Nanobody mutants against a Rhodococcus head-tail connector protein

The target was a phage gp6-like head-tail connector protein from Rhodococcus. The site lay mainly along an acidic helix and the neighbouring N-terminal stretch. Nothing here was made or assayed, so all structures and binding effects are predictions.

Target sequence: MTAPEQDSSTVVYPTVEEFREFVKADASEDDKLKDDLDIAIETIDEFCAKPVKPIPPATRKRWYLLVAAEMFDTSNGPSTSIDSFGNARQTRSSRDPMHVIIRQVRRYVPAF

Starting nanobody: QVQLQESGGGLVQPGGSLRLSCAASGFIFRTIYSSWVRQAPGEGREWVSSISERDGSTWYADSVKGRFTIARDNVKNTLYLLMDSLKSDDTAVYYCAKLAWDSSDRFQTYWGQGTQVTVSS

The two are predicted to dock like this:
């Protein structure tokens, strides 16, 4: 409800059921799924607080799912290889899950 | 049903200060973040500031950075907006809002009724 309710009448948030199906998890993981959704929603809502043009609700809903899924996949195992010194060998780090949508977001929220 | 109620608005001269408060009646399951949003006459809603329930991080619109401070008091379950160096452009109805899970595991936004802030010489 921070700026996400721009001129559009409603932001459509995903449900935990939709997210569970999206990442092929089961109900035993719901606490983790809700945590990932909390962070994804907070991150996107902050990032998209003042868009230069309205973000379509369906597009925004998909962004929530994609970012939450990135967080979920990262926590399920090493998609990032950490050597014994704590250095990541891959370019994909856990720095910013927004990477999965950032090019699309830039169309509505200019960087810089 | 949960209701949010703002208070602390009023008439103030440019350069003045106000503190807005937002109290919730009833239980909100799991708040994600809380926000202040304002609406000037004839304009759309403008996001002002947010605070994360998870870690206390704060965010501000560029138009209010350095002048406004968002804070919460977990003992009183109250959200605040401290407004300093007020300008005529800050004249608006200020709403608090909370994004939270409801009892049905859905996200719900709770809104307050608004409090008027008028900055006029």
């Amino acid at each position: 409800m921070t700026a996400p309710e721009q001129d559009s009448s409603t932001v459509v948030y995903p449900t935990v059921e939709e997210f569970r199906e999206f990442v092929k998890a089961d109900a035993s993981e719901d606490d983790k799924l809700k945590d990932d959704l909390d962070i994804a929603i907070e991150t996107i809502d902050e990032f998209c607080a003042k868009p230069v043009k309205p973000i379509p609700p369906a597009t925004r809903k998909r962004w929530y799912l994609l970012v939450a899924a990135e967080m979920f996949d990262t926590s399920n195992g090493p998609s990032t290889s950490i050597d014994s010194f704590g250095n990541a060998r891959q370019t994909r780090s856990s720095r910013d899950p927004m990477h999965v949508i950032i090019r699309q977001v830039r169309r509505y929220v200019p960087a810089f | 049903q949960v209701q949010l109620q703002e208070s602390g608005g009023g008439l103030v001269q440019p350069g003045g200060s106000l503190r807005l408060s937002c109290a919730a009646s009833g239980f909100i399951f799991r708040t994600i973040y809380s926000s202040w949003v304002r609406q000037a006459p004839g304009e759309g809603r403008e996001w002002v500031s947010s605070i994360s329930e998870r870690d206390g991080s704060t965010w501000y619109a560029d138009s209010v950075k350095g002048r406004f401070t968002i804070a919460r008091d977990n003992v009183k379950n109250t959200l605040y907006l401290l407004m300093d160096s007020l300008k005529s452009d800050d004249t608006a109805v200020y709403y608090c809002a909370k994004l939270a899970w409801d009892s049905s595991d859905r996200f719900q936004t709770y809104w307050g009724q608004g409090t008027q802030v008028t900055v006029s010489s």

Numbering is sequential along each chain rather than by an antibody scheme. Every mutation was in the binder, and each mutant was built on and compared with the running best, initially the starting nanobody.

Arg30→Gly/Ile32→Glu/Ser50→Glu gave a large predicted loss. In CDR1, Arg30 had formed salt bridges with target Asp35 and Asp38, and Ile32 had rested against Asp38, while Ser50 in CDR2 had no stable partner. The mutant could not be placed reliably. Removing a positive charge and adding two carboxylates probably suited the acidic helix poorly.

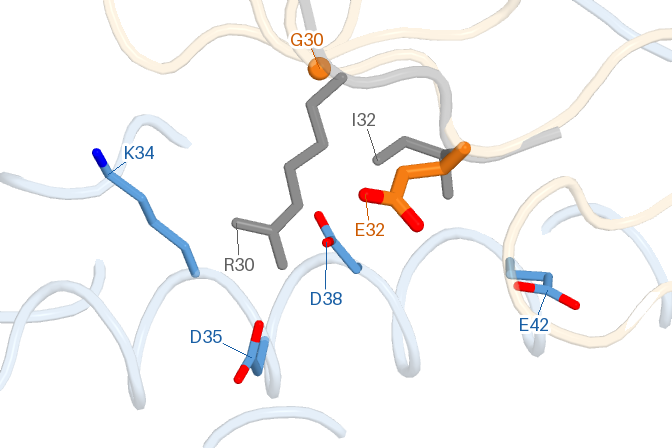
Arg30→Gly/Ile32→Glu, with old side chains in gray, new ones in orange, and target Lys34, Asp35, Asp38 and Glu42 in blue. These views use one predicted model apiece and draw its polar contacts as dashes; the discussion ignores those that don't recur across predictions.

Asp105→Gly, in CDR3, underperformed badly in silico. The aspartate had paired with target Lys34, a positive charge amid the acids, and no dependable pose emerged without it. The lost salt bridge may have been responsible, though glycine could also have loosened the loop.

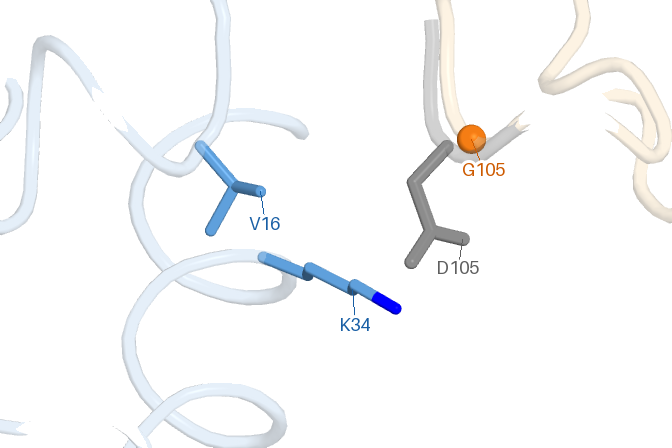
Asp105→Gly with target Val16 and Lys34.

Ile32→Thr/Tyr33→Arg/Phe107→Leu was a predicted gain and became the running best. In CDR1, Thr32 kept the contact with target Asp38. Tyr33 had lain against target Glu42 and Asp45, hydrogen bonding to the latter, whereas Arg33 left Glu42 and formed a salt bridge with Asp45. In CDR3, Leu107 retained target Tyr13 but gave up the phenylalanine's contacts with Leu37 and Ile41. Binder Asp105 gained a backbone-to-backbone hydrogen bond with target Val16, while nearing the like charge of target Asp30. No single mutation could be credited.

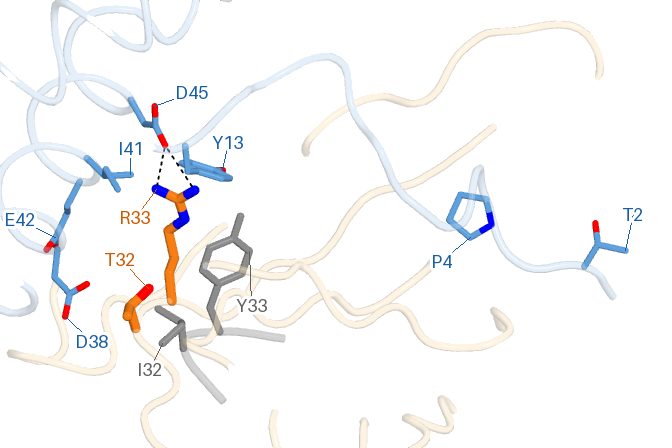
Ile32→Thr/Tyr33→Arg with target residues including Asp38, Ile41, Glu42 and Asp45.

Phe29→Lys/Arg33→Tyr/Leu107→Pro was expected to be a much weaker binder. Phe29 in CDR1 had made no lasting contact, but Arg33 had paired with target Asp45 and Leu107 had touched target Tyr13. The mutant yielded no trustworthy complex. Proline restricts the backbone and may have distorted CDR3, although its effect was not isolated.

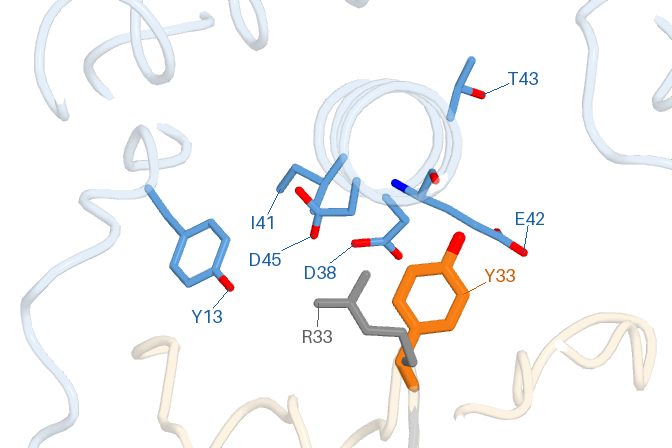
Arg33→Tyr with target residues including Tyr13, Glu42 and Asp45.

With Ile28→Thr/Arg33→Tyr/Leu107→Pro, the predicted loss was again large. Ile28 in CDR1 had no regular partner on the target, and the new pose was too uncertain to read. Suspicion fell on the two mutations shared with the previous mutant, which replaced the side chains facing target Asp45 and Tyr13.

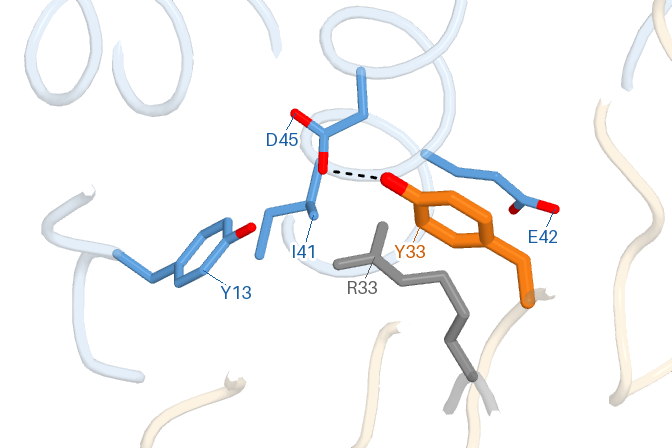
Arg33→Tyr with target Tyr13, Ile41, Glu42 and Asp45.

Arg30→Tyr/Ser52→Arg/Leu107→His fell far below the running best in silico. Arg30 had bridged to target Asp31 and Asp35 while leaning on Lys34, Ser52 in CDR2 had hydrogen bonded to target Glu42, and Leu107 had met target Tyr13. No reliable pose remained. Tyrosine cannot replace arginine's salt bridges, which offered one plausible cause among the three changes.

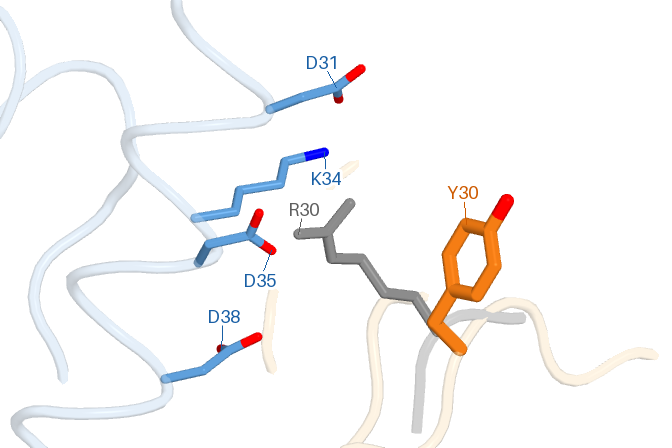
Arg30→Tyr with target Asp31, Lys34, Asp35 and Asp38.

Trp101→Val produced a large predicted loss on its own. This CDR3 tryptophan had lain against target Val16, Lys34 and Leu37 and hydrogen bonded to Asp38. Valine has neither the broad ring nor its NH donor, which probably explained why the mutant found no convincing placement.

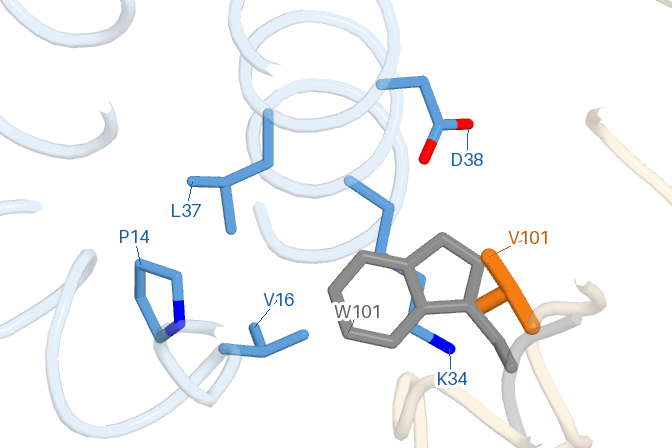
Trp101→Val with target Pro14, Val16, Lys34, Leu37 and Asp38.

Phe29→Lys/Thr32→Ile/Arg33→Tyr outperformed the running best in silico and replaced it. Ile32 reached target Ile41 as well as Asp38. Tyr33 exchanged the salt bridge with target Asp45 for a hydrogen bond and regained contact with Glu42. Lys29, like the phenylalanine, had no steady partner, and binder Asp105 lost its contacts with target Val16. Broader packing may have outweighed the lost charge pair.

The design now differed from the start only by Phe29→Lys/Phe107→Leu. Lys29 and Tyr33 were evidently tolerable here, making proline the likelier problem in the two Leu107→Pro mutants.

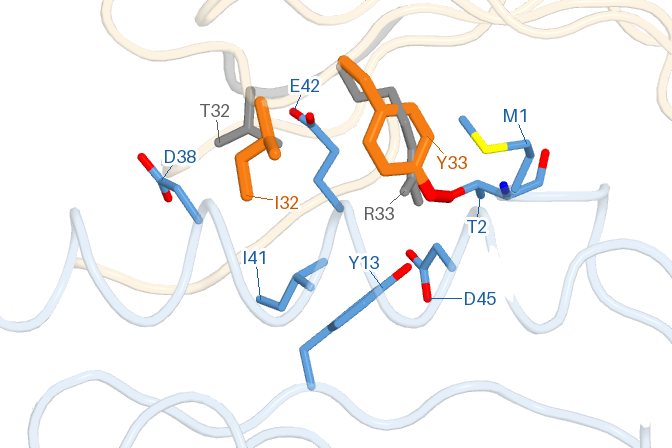
Thr32→Ile/Arg33→Tyr with target residues including Asp38, Ile41, Glu42 and Asp45.

Asp55→Gln, in CDR2, left predicted binding about the same and was not kept. The aspartate had sat near the like charge of target Glu42, which glutamine only grazed. Binder Arg54 switched its salt bridge from target Glu42 to Asp35 and Asp38, while Glu42 gained contact with binder Ile32 and lost it with Trp59. Any relief of repulsion may have been offset in this rearrangement.

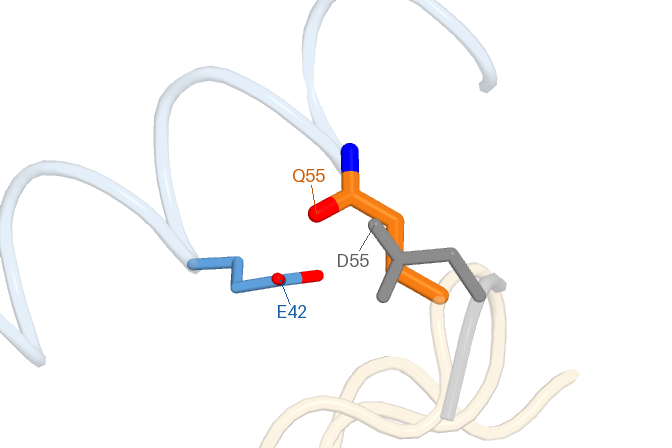
Asp55→Gln with target Glu42.

Ile32→Gly was expected to bind far more weakly. Isoleucine had covered target Asp38 and Ile41, whereas glycine merely brushed Glu42. The pose moved, with binder Trp101 losing target Val16 and binder Asp62 gaining a salt bridge to target Lys50. Since both isoleucine and threonine had maintained the Asp38 contact, a side chain here seemed to help seat CDR1.

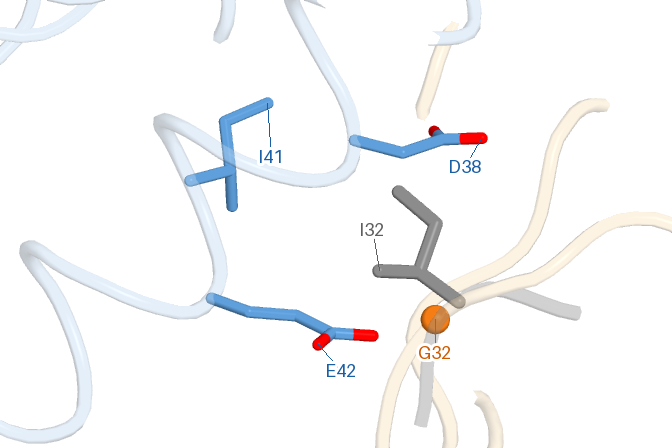
Ile32→Gly with target Asp38, Ile41 and Glu42.

Ser50→Phe brought a predicted gain and was carried forward. Where serine had made no consistent contact, the ring rested against target Glu46. The pose shifted, so that framework Arg45 met target Gln6, binder Trp59 traded target Glu42 for Ala49, and binder Lys29 approached the like charge of target Lys34. The ring probably filled unused space, as even a glutamate offers methylene groups to pack against.

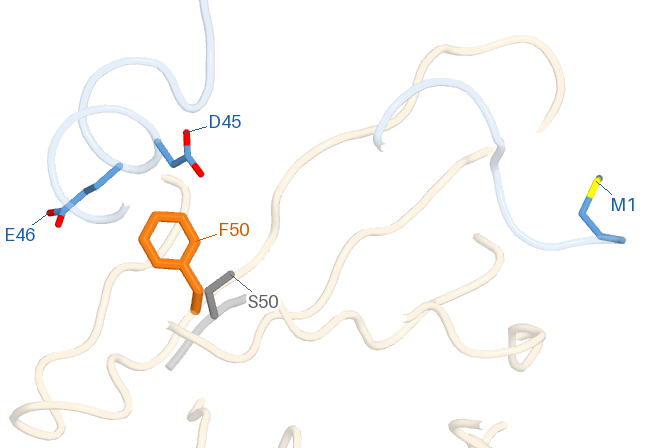
Ser50→Phe with target Met1, Asp45 and Glu46.

Lys29→Leu/Ser52→Arg/Asp55→Glu underperformed in silico. Leu29 removed the like-charge approach to target Lys34 and made no stable contact. Arg52 replaced serine's hydrogen bond with salt bridges to target Glu42 and Glu46, but Glu55 still held a negative charge near Glu42. Binder Arg54 gained a bridge to target Asp38 and lost Ile39, binder Arg45 lost target Gln6, and binder Asp105 neared target Asp30. The lost packing and acid pairs may have cost more than the new bridges returned.

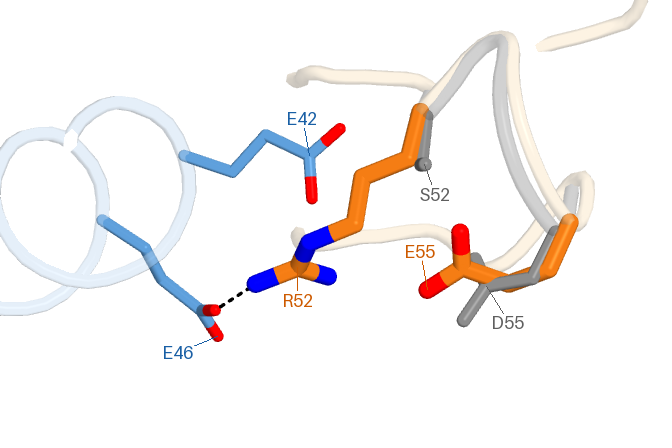
Ser52→Arg/Asp55→Glu with target Glu42 and Glu46.

Ser52→Arg alone made no appreciable predicted difference, so serine stayed. Arginine again bridged to target Glu42 and Glu46, and binder Asp55 no longer sat close to Glu42, but binder Arg45 lost target Gln6. The contacts did not fully explain the lack of benefit. The result suggested that the previous loss involved Lys29→Leu, Asp55→Glu or both.

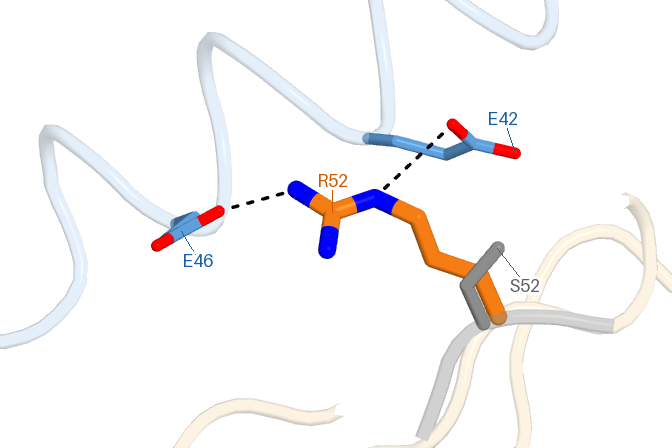
Ser52→Arg with target Glu42 and Glu46.

For Ser52→Asp, the prediction was a much weaker binder. A hydroxyl that had hydrogen bonded to target Glu42 became a carboxylate, and no credible pose was found. Because both small serine and large arginine were accommodated, charge repulsion was a likelier cause than size.

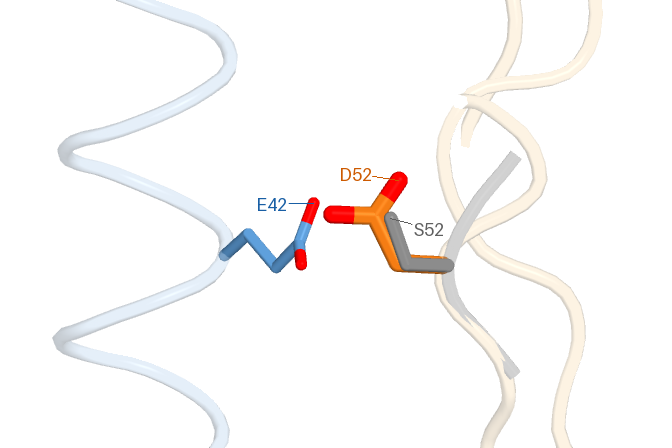
Ser52→Asp with target Glu42.

Tyr33→Asp/Leu99→Glu/Leu107→Tyr underperformed by a wide margin in silico. Tyr33 had engaged target Glu42 and Asp45, and both CDR3 leucines had touched target Tyr13. The mutant adopted a different pose, in which Asp33 and Glu99 formed salt bridges with target Lys53 and Arg107, and binder Tyr107 lay against that arginine. The new acids probably fitted the original site poorly, and their alternative partners did not compensate.

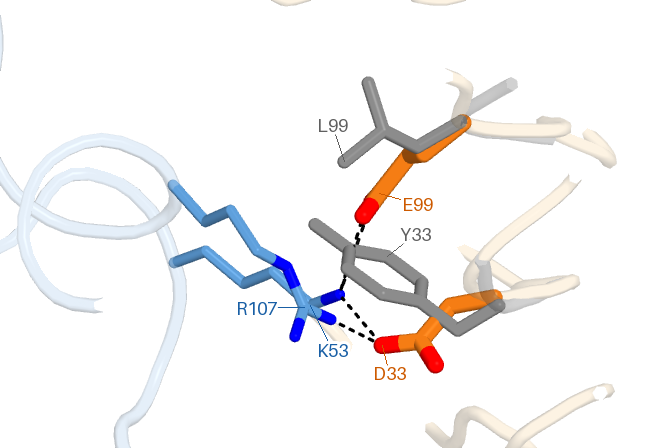
Tyr33→Asp/Leu99→Glu with target Lys53 and Arg107.

Arg30→Glu/Asp105→Trp/Thr109→Trp led to a steep predicted loss. Arg30 had paired with target Asp35 and Asp38, and Asp105 with target Lys34, while Thr109 in CDR3 had only skimmed target Tyr13. The complex could not be modelled with confidence. Reversing one charge and removing another presumably spoiled the match to this end of the helix.

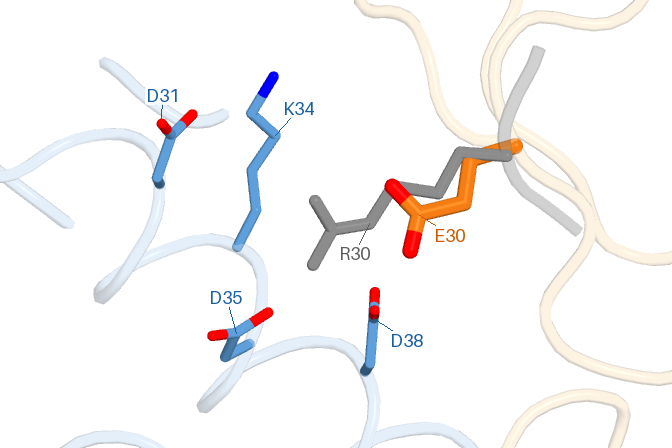
Arg30→Glu with target Asp31, Lys34, Asp35 and Asp38.

Phe50→Tyr/Ser52→Gly/Arg54→Glu, all in CDR2, was expected to be a far weaker binder. The original residues had contacted target Glu46, Glu42 and Ile39, respectively, and the mutant had no well-defined pose. Another carboxylate facing the acidic helix and the loss of serine's hydrogen bond were plausible causes, but the three effects could not be separated.

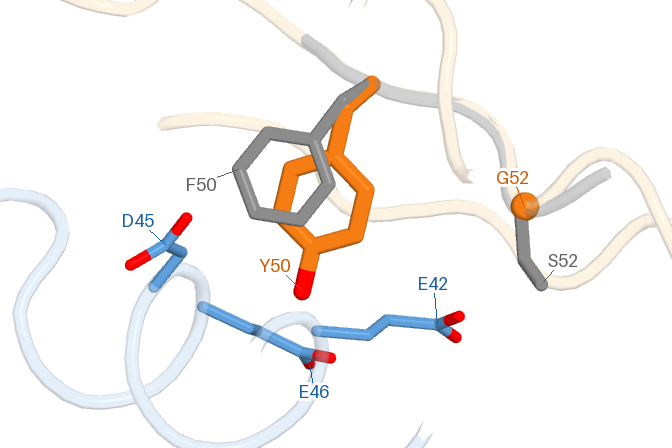
Phe50→Tyr/Ser52→Gly with target Glu42, Asp45 and Glu46.

The best design overall was the Ser50→Phe mutant, which carried Phe29→Lys/Ser50→Phe/Phe107→Leu relative to the start. It far outperformed the starting nanobody in silico, and its interface was confidently predicted.

Final sequence: QVQLQESGGGLVQPGGSLRLSCAASGFIKRTIYSSWVRQAPGEGREWVSFISERDGSTWYADSVKGRFTIARDNVKNTLYLLMDSLKSDDTAVYYCAKLAWDSSDRLQTYWGQGTQVTVSS

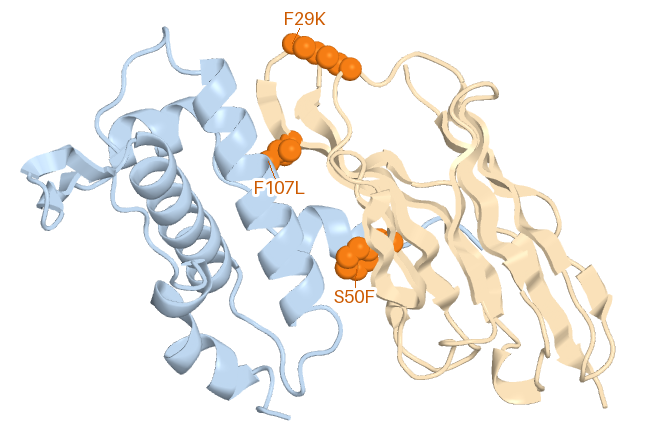
The whole final complex, with the target in pale blue, the binder in pale orange, and the side chains that differ from the start as orange spheres.

Taken together, the predictions favored a binder that matched the helix's charges and packed closely around them. That meant positive Arg30 facing target Asp35 and Asp38, and negative Asp105 facing target Lys34. Packing came from branched Ile32 against target Asp38, the large Trp101 ring over target Val16, Lys34 and Leu37, Tyr33 beside target Glu42 and Asp45, and aromatic Phe50 and Trp59 against target Glu46. Hydrophobic Leu99 and Leu107 covered target Tyr13, while framework Arg45, Tyr95 and Trp111 met target Pro4. Binder position 52 accepted either serine or arginine, both hydrogen-bond donors, opposite target Glu42.

The predictions argued against new acids facing the helix, glycine at binder position 32 or 105, shrinking Trp101 and, less certainly, proline at binder position 107. Extra salt bridges alone did not ensure a predicted gain, and the only single mutation that delivered one added an aromatic ring where the binder had lacked a steady contact.